An antibody Fv on the NsrR regulator: a case study in molecular recognition

The surface covered here is a mixed one. Helices, strands and a glycine-rich loop meet in it, and exposed phenylalanine and isoleucine side chains lie close to both acidic and basic residues. An antibody that settles on it has greasy patches to cover and charges to answer. The target is the HTH-type transcriptional regulator NsrR from Pseudomonadota, a bacterial repressor that responds to nitric oxide. The complexes and binding effects described below are all computed predictions, not laboratory findings.

Target sequence: MRLTLHTDYAFRILMHLTANNESLSTIDQIAKIYNISKNHLVKVVNTLVKAGFVEAIRGKGGGLRLAFKPKEINLGAVVRATEPDFALVECFLPTNSCIISPTCGLKHIFNKAISNFLKELDSYNLHDLSLNKEKIAGIAKI

Starting antibody, heavy and light variable domains: VH: QVQLVQSGAEVKKPGESVKVSCKASGYNLANYIQHWVRQAPGQGLEWMGWILAGADIEQYNEKFKGRVTITADKSTSTAYMELSSLRSEDTAVYYCARKDYNLAYWGQGTTVTVSS VL: DIQMTQSPSSLSASVGDRVTITCKASQNVYISLAWYQQKPGKAPKLLISSIKFLESGVPSRFSGSGSGTDFTLTISSLQPEDFATYFCQQMRGLIATFGQGTKVEIK

Predicted complex (target, then binder):
């Protein structure tokens, strides 16, 4: 299972804005720092703005800022906003051709697995990502 | 400590203008969005607009477009709201508030009375 | 523009009662929903941000819930100091819109 580049870029944007919460960041600045296409970033920013995680201040001197405190933005909510289609098997796809699909116990099991994956992510927020780096560095003393 | 201290009460006649000040302390005014919100007697809260002084960007509620001007003086750490062509319906308490994700810090309010 | 509608507009309750105030948005506000308390002659005070997160110093008897367009503020056991008017507020696109307010009075 692989999350999309859309989701990967969303987390990079959110972590950047978390670290730079006292100033506005532009798409140009983020694109340069992370070496990412501006066209891809615009699409991801639009997703994050529509979902309410990011505020866009338009005009000269404007930019991007988190809309909510890092501790209020859970990772599961971000993934749900950036991964609307979690198809693990053919049964989940719009082009489903599996003849046993209506009664397939495997589809049920995979739906439960996806739900548990998102539920695990729901226990973490953007603030935890900053603390996890610090905790990992402290643990390295072992 | 963040504090917002507003100018005193004002009595105005219809057609005049009023300029309310909001002196900020305990933070850099340039780095935070300052909102203006008013409350008519016995009524709810009505958003008027905001300014981000560091970027010189403002946005207004369309209801007040053309009558409201929001400014800031970074050297004195003071935001201003000016409302022109006053009407009796503009009688209200006017608040400034600093955005910290939400409107967490409020001034004490400035009562503006417009009477003929 | 997003409209915010609160109900009820006023209510009477006794100390110790469970109080529920609802707020409905005219369109999806995602998590951009806050609750404020205002006492007479005072500025509004932020109670709850992002639907359910209590601000520092806010008693745990206050809680928020809801999603999309429908939101609820609950006071689990009303105290004498909870007499106030309560406002919901959304701020999508940095445009703040408040509900009309709910006045909570002692019976």
């Amino acid at each position: 299972m692989r999350l999309t580049l859309h989701t990967d870029y969303a987390f990079r944007i959110l972590m950047h804005l978390t670290a730079n919460n006292e100033s506005l960041s532009t798409i140009d600045q983020i694109a340069k720092i992370y070496n990412i296409s501006k066209n891809h970033l615009v699409k991801v920013v639009n997703t994050l703005v529509k979902a309410g995680f990011v505020e866009a201040i338009r005009g000269k001197g404007g930019g991007l800022r988190l809309a909510f405190k890092p501790k209020e933005i859970n990772l599961g909510a971000v993934v749900r906003a950036t991964e609307p289609d979690f198809a693990l098997v053919e049964c989940f796809l719009p082009t489903n051709s599996c003849i046993i699909s209506p009664t397939c116990g495997l589809k049920h099991i995979f739906n439960k697995a996806i739900s548990n994956f998102l539920k695990e992510l729901d226990s973490y927020n953007l603030h935890d990502l900053s603390l996890n780096k610090e905790k990992i560095a402290g643990i390295a003393k072992i | 400590q963040v504090q917002l201290v507003q100018s005193g009460a004002e009595v105005k006649k219809p057609g005049e203008s009023v300029k309310v000040s909001c002196k900020a302390s305990g933070y850099n005014l340039a780095n935070y969005i300052q909102h203006w919100v008013r409350q008519a007697p016995g009524q709810g809260l009505e958003w008027m607009g905001w300014i981000l002084a560091g970027a010189d960007i403002e946005q207004y509620n369309e209801k007040f477009k053309g009558r409201v001007t929001i400014t800031a003086d970074k050297s004195t750490s003071t935001a201003y709201m000016e409302l022109s062509s006053l009407r009796s319906e503009d009688t209200a308490v006017y608040y400034c508030a600093r955005k910290d994700y939400n409107l967490a810090y409020w001034g004490q309010g400035t009562t503006v009375t417009v009477s003929s | 523009d997003i409209q915010m509608t609160q109900s009820p507009s006023s209510l009477s309750a006794s100390v110790g009662d469970r109080v529920t105030i609802t707020c409905k948005a005219s369109q999806n506000v995602y998590i951009s929903l806050a609750w404020y308390q205002q006492k007479p002659g005072k500025a509004p005070k932020l109670l709850i941000s992002s639907i359910k997160f209590l601000e520092s110093g806010v008693p745990s008897r206050f809680s928020g819930s809801g999603s999309g367009t429908d939101f609820t503020l609950t006071i689990s056991s009303l105290q004498p100091e909870d007499f106030a008017t309560y406002f919901c507020q959304q701020m999508r696109g940095l445009i703040a819109t408040f509900g009309q307010g709910t006045k909570v009075e002692i019976k």

Residues are counted sequentially along each chain, not by an antibody numbering scheme. In the starting model, the heavy chain reaches the strands and the glycine-rich loop: L52 and I57 lie against target I57, K99 forms a salt bridge with target E55, and Y101 covers the stretch from L66 to K69. The light chain sits over the helices and nearby loops, with I31 against target F53 and F68, and S49 and S50 hydrogen-bonded to target E72. This design is the first reference, and each trial is compared with the reference of its moment.

Trial 1 makes one change, light-chain I31->L, in the first light-chain loop. The isoleucine rests against target F53 and F68. With I31->L, binding is predicted to come out much stronger than for the reference, and the leucine is carried forward. It touches the same two phenylalanines, so the contacts do not explain the size of the gain; a better fit of the differently branched side chain is one possibility.

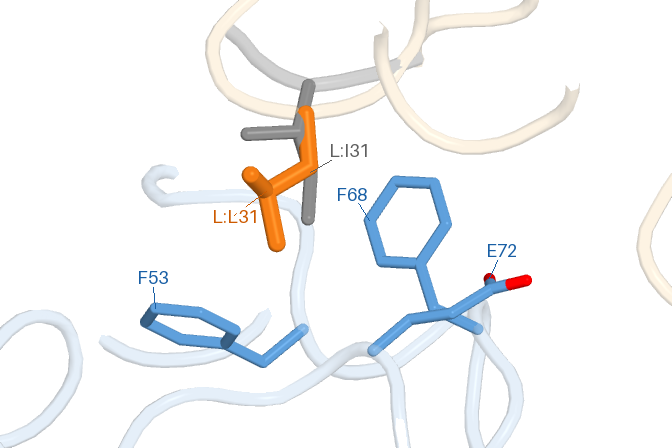
Light-chain I31->L near target F53, F68 and E72, with the old side chain in gray, the new one in orange and the target's residues in blue. The close-ups each come from a single predicted structure, whose polar contacts are dashed; a bond that most other predictions lack is treated as absent in the text.

Trial 2 pairs light-chain S49->P with light-chain E55->L. S49, a framework residue, hydrogen-bonds to target E72; E55, in the second loop, forms a salt bridge with target K69 while sitting near the like charge of E72. For the double variant, predicted affinity is greatly decreased relative to the reference, which stays as it was. The model offers no dependable placement for either new side chain. Both replacements remove polar or charged partners from a charged patch, which probably hurts, though the two effects cannot be separated.

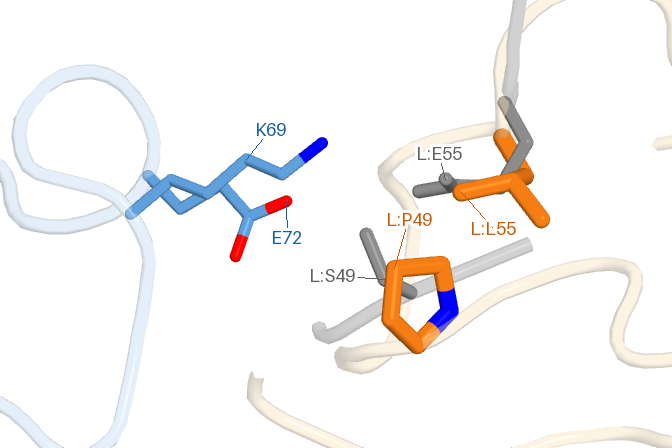
Light-chain S49->P and E55->L near target K69 and E72.

Trial 3 combines light-chain L31->R with light-chain S50->V. L31 covers target F53 and F68, and S50, in the second loop, both touches and hydrogen-bonds to target E72. The complex with this variant is predicted to bind less tightly than the reference, so neither change is kept. R31 retains F68 but not F53, V50 touches F68 and E72 without a hydrogen bond, and light-chain R92 loses its bond to the backbone of target K50. Valine cannot replace the serine's hydrogen bond, a likely part of the cost.

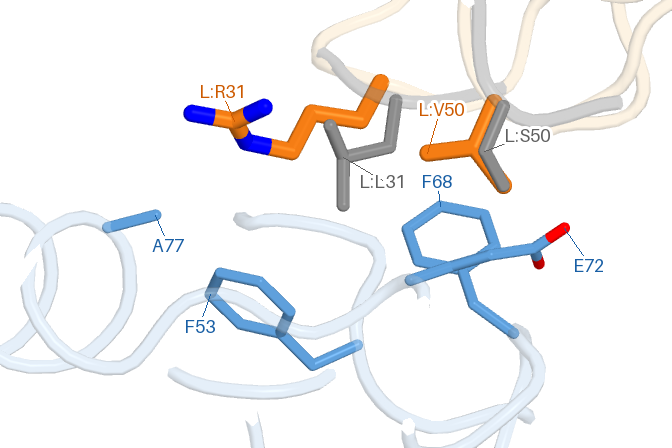
Light-chain L31->R and S50->V near target F53, F68, E72 and A77.

Trial 4 joins heavy-chain I57->S, in the second heavy-chain loop, to light-chain S50->T. Heavy-chain I57 lies against target I57 and G59; S50 makes the E72 contacts just described. The way I see it, the pair is a large predicted gain for binding, and both changes enter the reference. Heavy-chain S57 now hydrogen-bonds to the backbone of target R58, while T50 keeps the bond to E72 and adds contact with F68. Light-chain Y30 also gains F53 and A81, although the E55 salt bridge with K69 disappears. Threonine probably suits its site by offering a hydroxyl and a methyl group together, but the pair shares the credit.

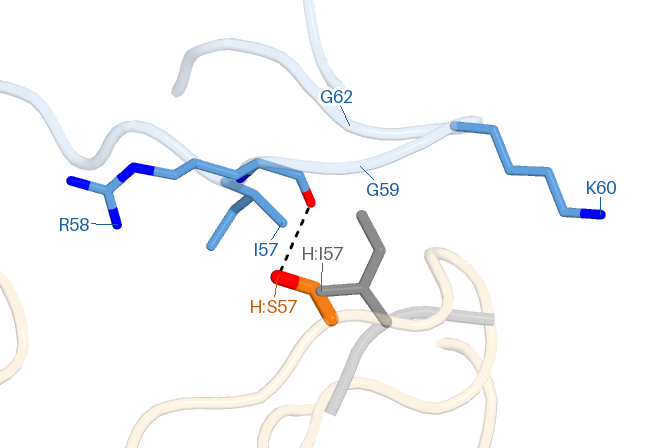
Heavy-chain I57->S near target I57, R58, G59, K60 and G62.

Trial 5 takes heavy-chain N102->R, in the third heavy-chain loop, together with light-chain S49->R. N102 has no lasting contact with the target, and S49 now only grazes target E72. In silico, the double variant's affinity improves over the reference, and both arginines are carried forward. R102 lies against target F68. R49 forms a salt bridge with E72 and rests along K69, whose like charge is close by. The new opposite-charge pairing with E72 is a plausible source of the gain, though R102 may contribute too.

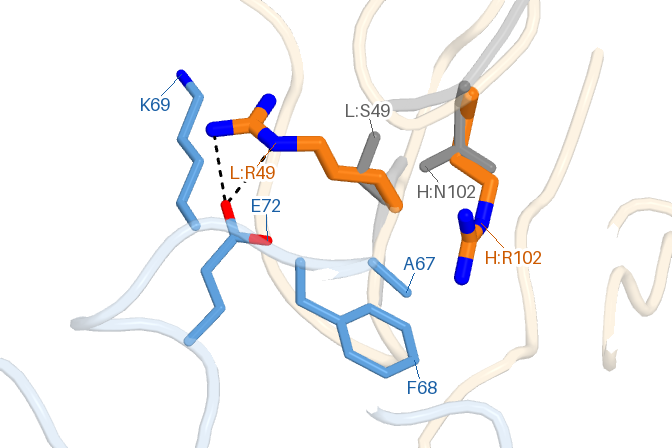
Light-chain S49->R and heavy-chain N102->R near target A67, F68, K69 and E72.

Trial 6 changes two neighbors in the third heavy-chain loop, K99->R and R102->E. K99 holds its salt bridge with target E55 and sits near the like charge of R65; R102 covers target F68. With these changes, binding is predicted to come out weaker than for the reference, which is retained. R99 keeps the E55 salt bridge and adds a hydrogen bond to the backbone of A67, whereas E102 finds no lasting contact. The lost cover over F68 is the likelier cause, but the pair does not prove it.

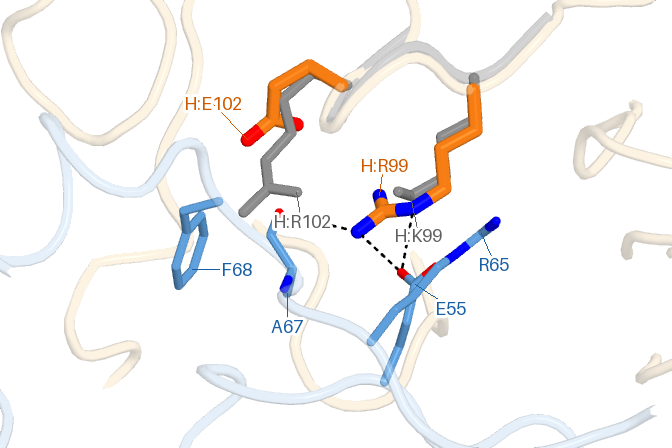
Heavy-chain K99->R and R102->E near target E55, R65, A67 and F68.

Trial 7 couples heavy-chain K99->Y with light-chain T50->W. K99 is the partner of target E55, and T50 touches F68 and E72 while hydrogen-bonding to the latter. Predicted affinity for this variant is far below that of the reference, and both changes are dropped. Neither aromatic side chain can be placed with any assurance. Tyrosine lacks the positive charge needed to pair with E55, which may account for some of the loss; the tryptophan's share is unknown.

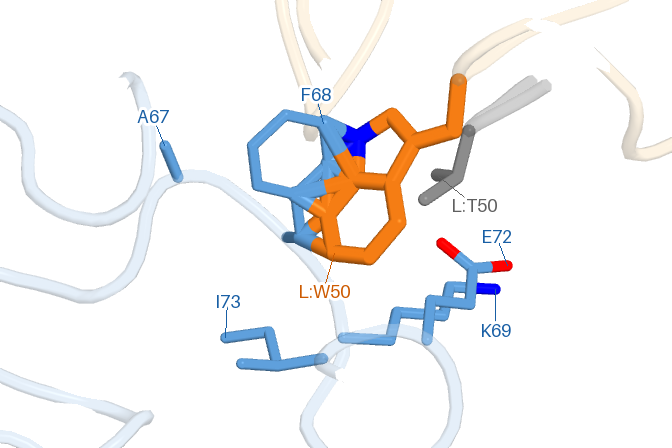
Light-chain T50->W near target A67, F68, K69, E72 and I73.

Trial 8 brings together heavy-chain S57->N and light-chain Y30->M. S57 hydrogen-bonds to the backbone of target R58, and Y30, in the first light-chain loop, spreads over target A51, F53 and A81. The complex with this variant is predicted to bind far less tightly than the reference, which stands. N57 keeps the R58 bond and also touches target I57, but M30 reaches only A51. The loss of the broad aromatic cover from Y30 is a reasonable suspect, not an isolated cause.

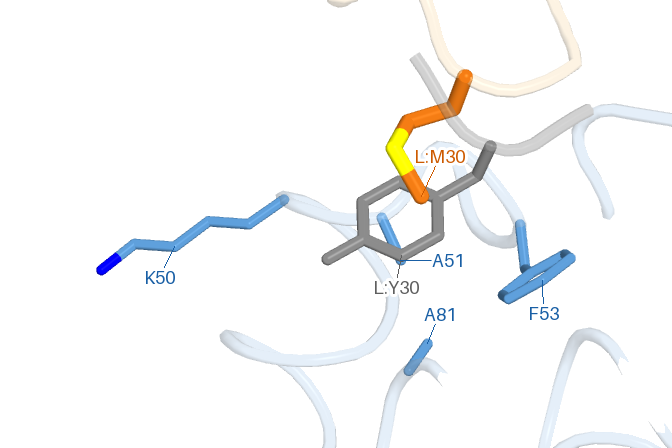
Light-chain Y30->M near target K50, A51, F53 and A81.

Trial 9 places light-chain R49->Q beside light-chain R92->Y, the latter in the third light-chain loop. R49 pairs with target E72 and lies along K69; R92 hydrogen-bonds to the backbone of target K50. The way I see it, this is a large predicted loss for binding, and the reference is unchanged. Q49 still touches E72 but without a salt bridge, while Y92 keeps the K50 bond and adds contact with that residue. The missing charge at position 49 probably matters, though Y92 may play a part.

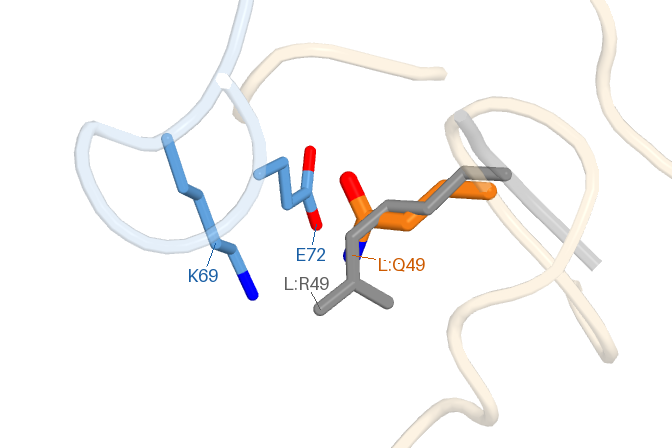
Light-chain R49->Q near target K69 and E72.

Trial 10 tests heavy-chain R102->W with light-chain F53->N. R102 covers target F68, and light-chain F53, in the second loop, touches target E72. In silico, the double variant's affinity is about on par with the reference, so the reference keeps its arginine and phenylalanine. W102 still covers F68 and N53 still touches E72. The unchanged contacts fit the flat outcome, although two opposing effects could also cancel.

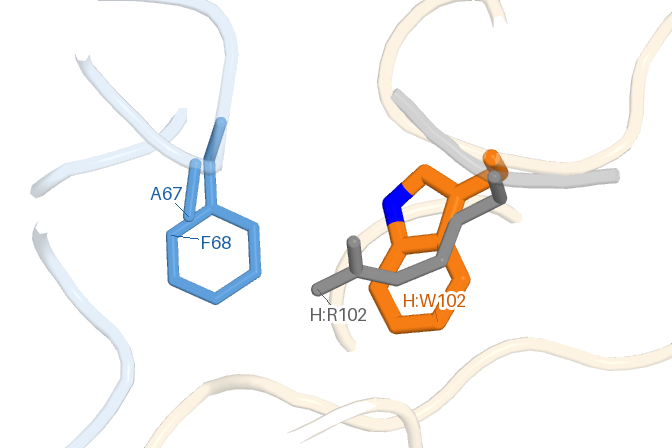
Heavy-chain R102->W near target A67 and F68.

Trial 11 sets heavy-chain L52->H alongside light-chain S32->P. L52 lies against target I57, and S32, in the first light-chain loop, against target F68. With the two changes, binding is predicted to come out about equal to the reference, and neither is adopted. H52 touches L24 as well as I57, and P32 stays on F68. Elsewhere, heavy-chain R102 trades F68 for a salt bridge with E72, and light-chain Y30 loses A51 and A81. Such gains and losses may roughly balance.

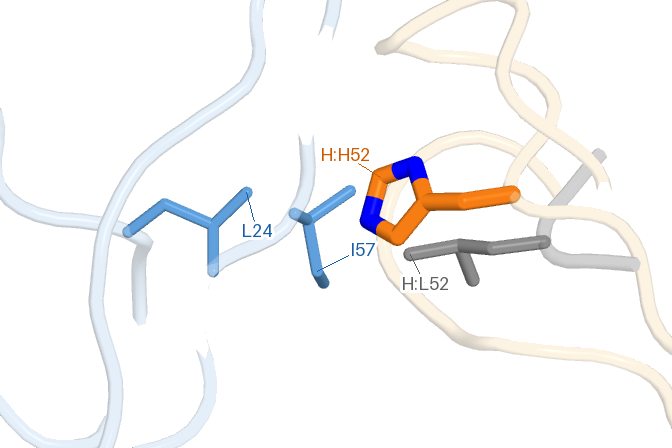
Heavy-chain L52->H near target L24 and I57.

Trial 12 makes a single change, light-chain S32->I. The serine touches target F68. For this variant, predicted affinity is greatly decreased relative to the reference, which keeps its serine. I32 holds F68 and adds G52, while neighboring L31 loses A77. The contact changes are too small to explain so large a drop; crowding by the bulkier side chain is a tentative reading.

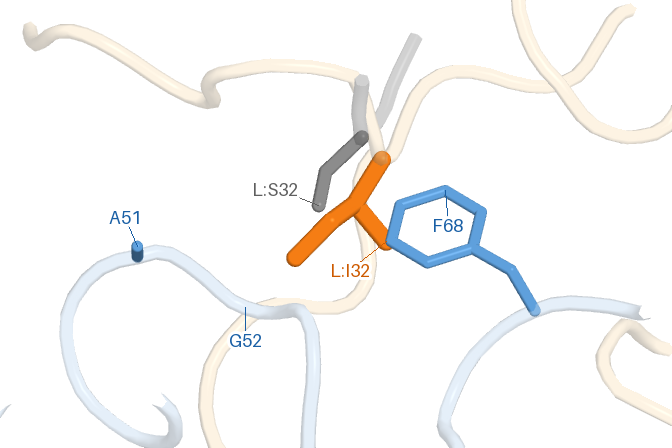
Light-chain S32->I near target A51, G52 and F68.

Trial 13 also makes a single change, heavy-chain I33->M, in the first heavy-chain loop. The isoleucine only skims target I57 and R65. The complex with this variant is predicted to bind about as tightly as the reference, and the isoleucine remains. M33 rests more fully on I57. Exchanging one greasy side chain for another at the margin of the contact plausibly changes little.

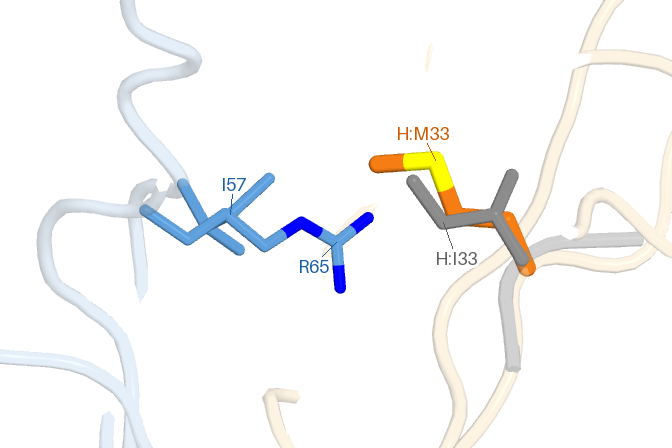
Heavy-chain I33->M near target I57 and R65.

Trial 14 combines heavy-chain Y101->Q with light-chain S32->Q. Y101 covers target A67, F68 and K69, and S32 touches F68. The way I see it, the pair is a large predicted loss for binding, and the reference stands. The modelled antibody takes up a different pose: Q101 now meets K50 and A51 and hydrogen-bonds to the backbone of A81, while Q32 bonds to the backbone of A51. Losing the aromatic ring at 101 may help unseat the original arrangement, but the trial does not separate the two changes.

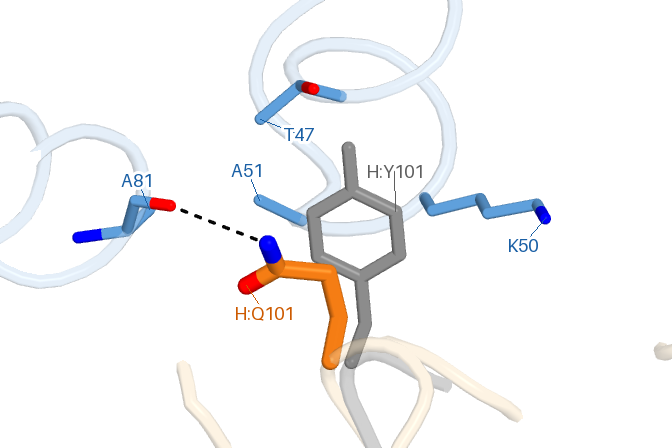
Heavy-chain Y101->Q near target T47, K50, A51 and A81, with the old antibody laid onto the new pose.

The overall best is therefore the reference set in trial 5. It carries light-chain I31->L, S49->R and S50->T with heavy-chain I57->S and N102->R, and its predicted affinity is far better than that of the starting antibody.

Final antibody, heavy and light variable domains: VH: QVQLVQSGAEVKKPGESVKVSCKASGYNLANYIQHWVRQAPGQGLEWMGWILAGADSEQYNEKFKGRVTITADKSTSTAYMELSSLRSEDTAVYYCARKDYRLAYWGQGTTVTVSS VL: DIQMTQSPSSLSASVGDRVTITCKASQNVYLSLAWYQQKPGKAPKLLIRTIKFLESGVPSRFSGSGSGTDFTLTISSLQPEDFATYFCQQMRGLIATFGQGTKVEIK

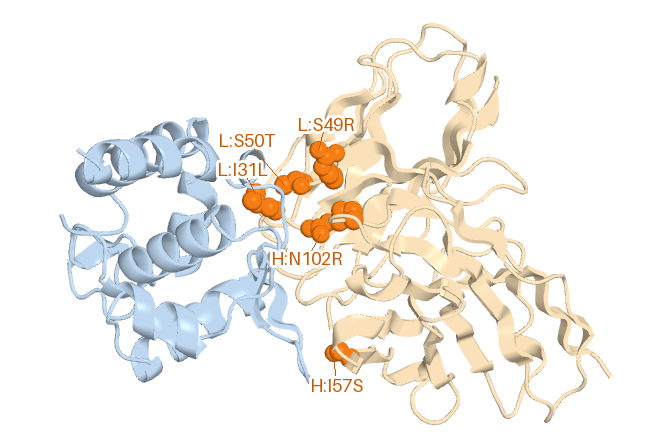
The whole final complex, with the target in pale blue, the antibody in pale orange and the side chains that differ from the start as orange spheres.

What this target wants, as far as the predictions favor anything, is greasy cover over its phenylalanines and matched charge around them. At light-chain 31, leucine over F53 and F68 has the clearest support, since it was changed alone. Light-chain 32 favors a small residue: isoleucine alone costs much, while proline is tolerated in company. Near E72, the predictions favor arginine at light-chain 49 and a compact hydroxyl side chain at 50, and they give no support to proline or glutamine at 49, or to valine or tryptophan at 50. On the heavy chain, they favor lysine at 99 opposite E55, an aromatic at 101 and serine at 57. Position 102 accepts arginine or tryptophan over F68, but glutamate there is best avoided. Apart from light-chain 31 and 32, these lessons rest on paired changes and remain provisional.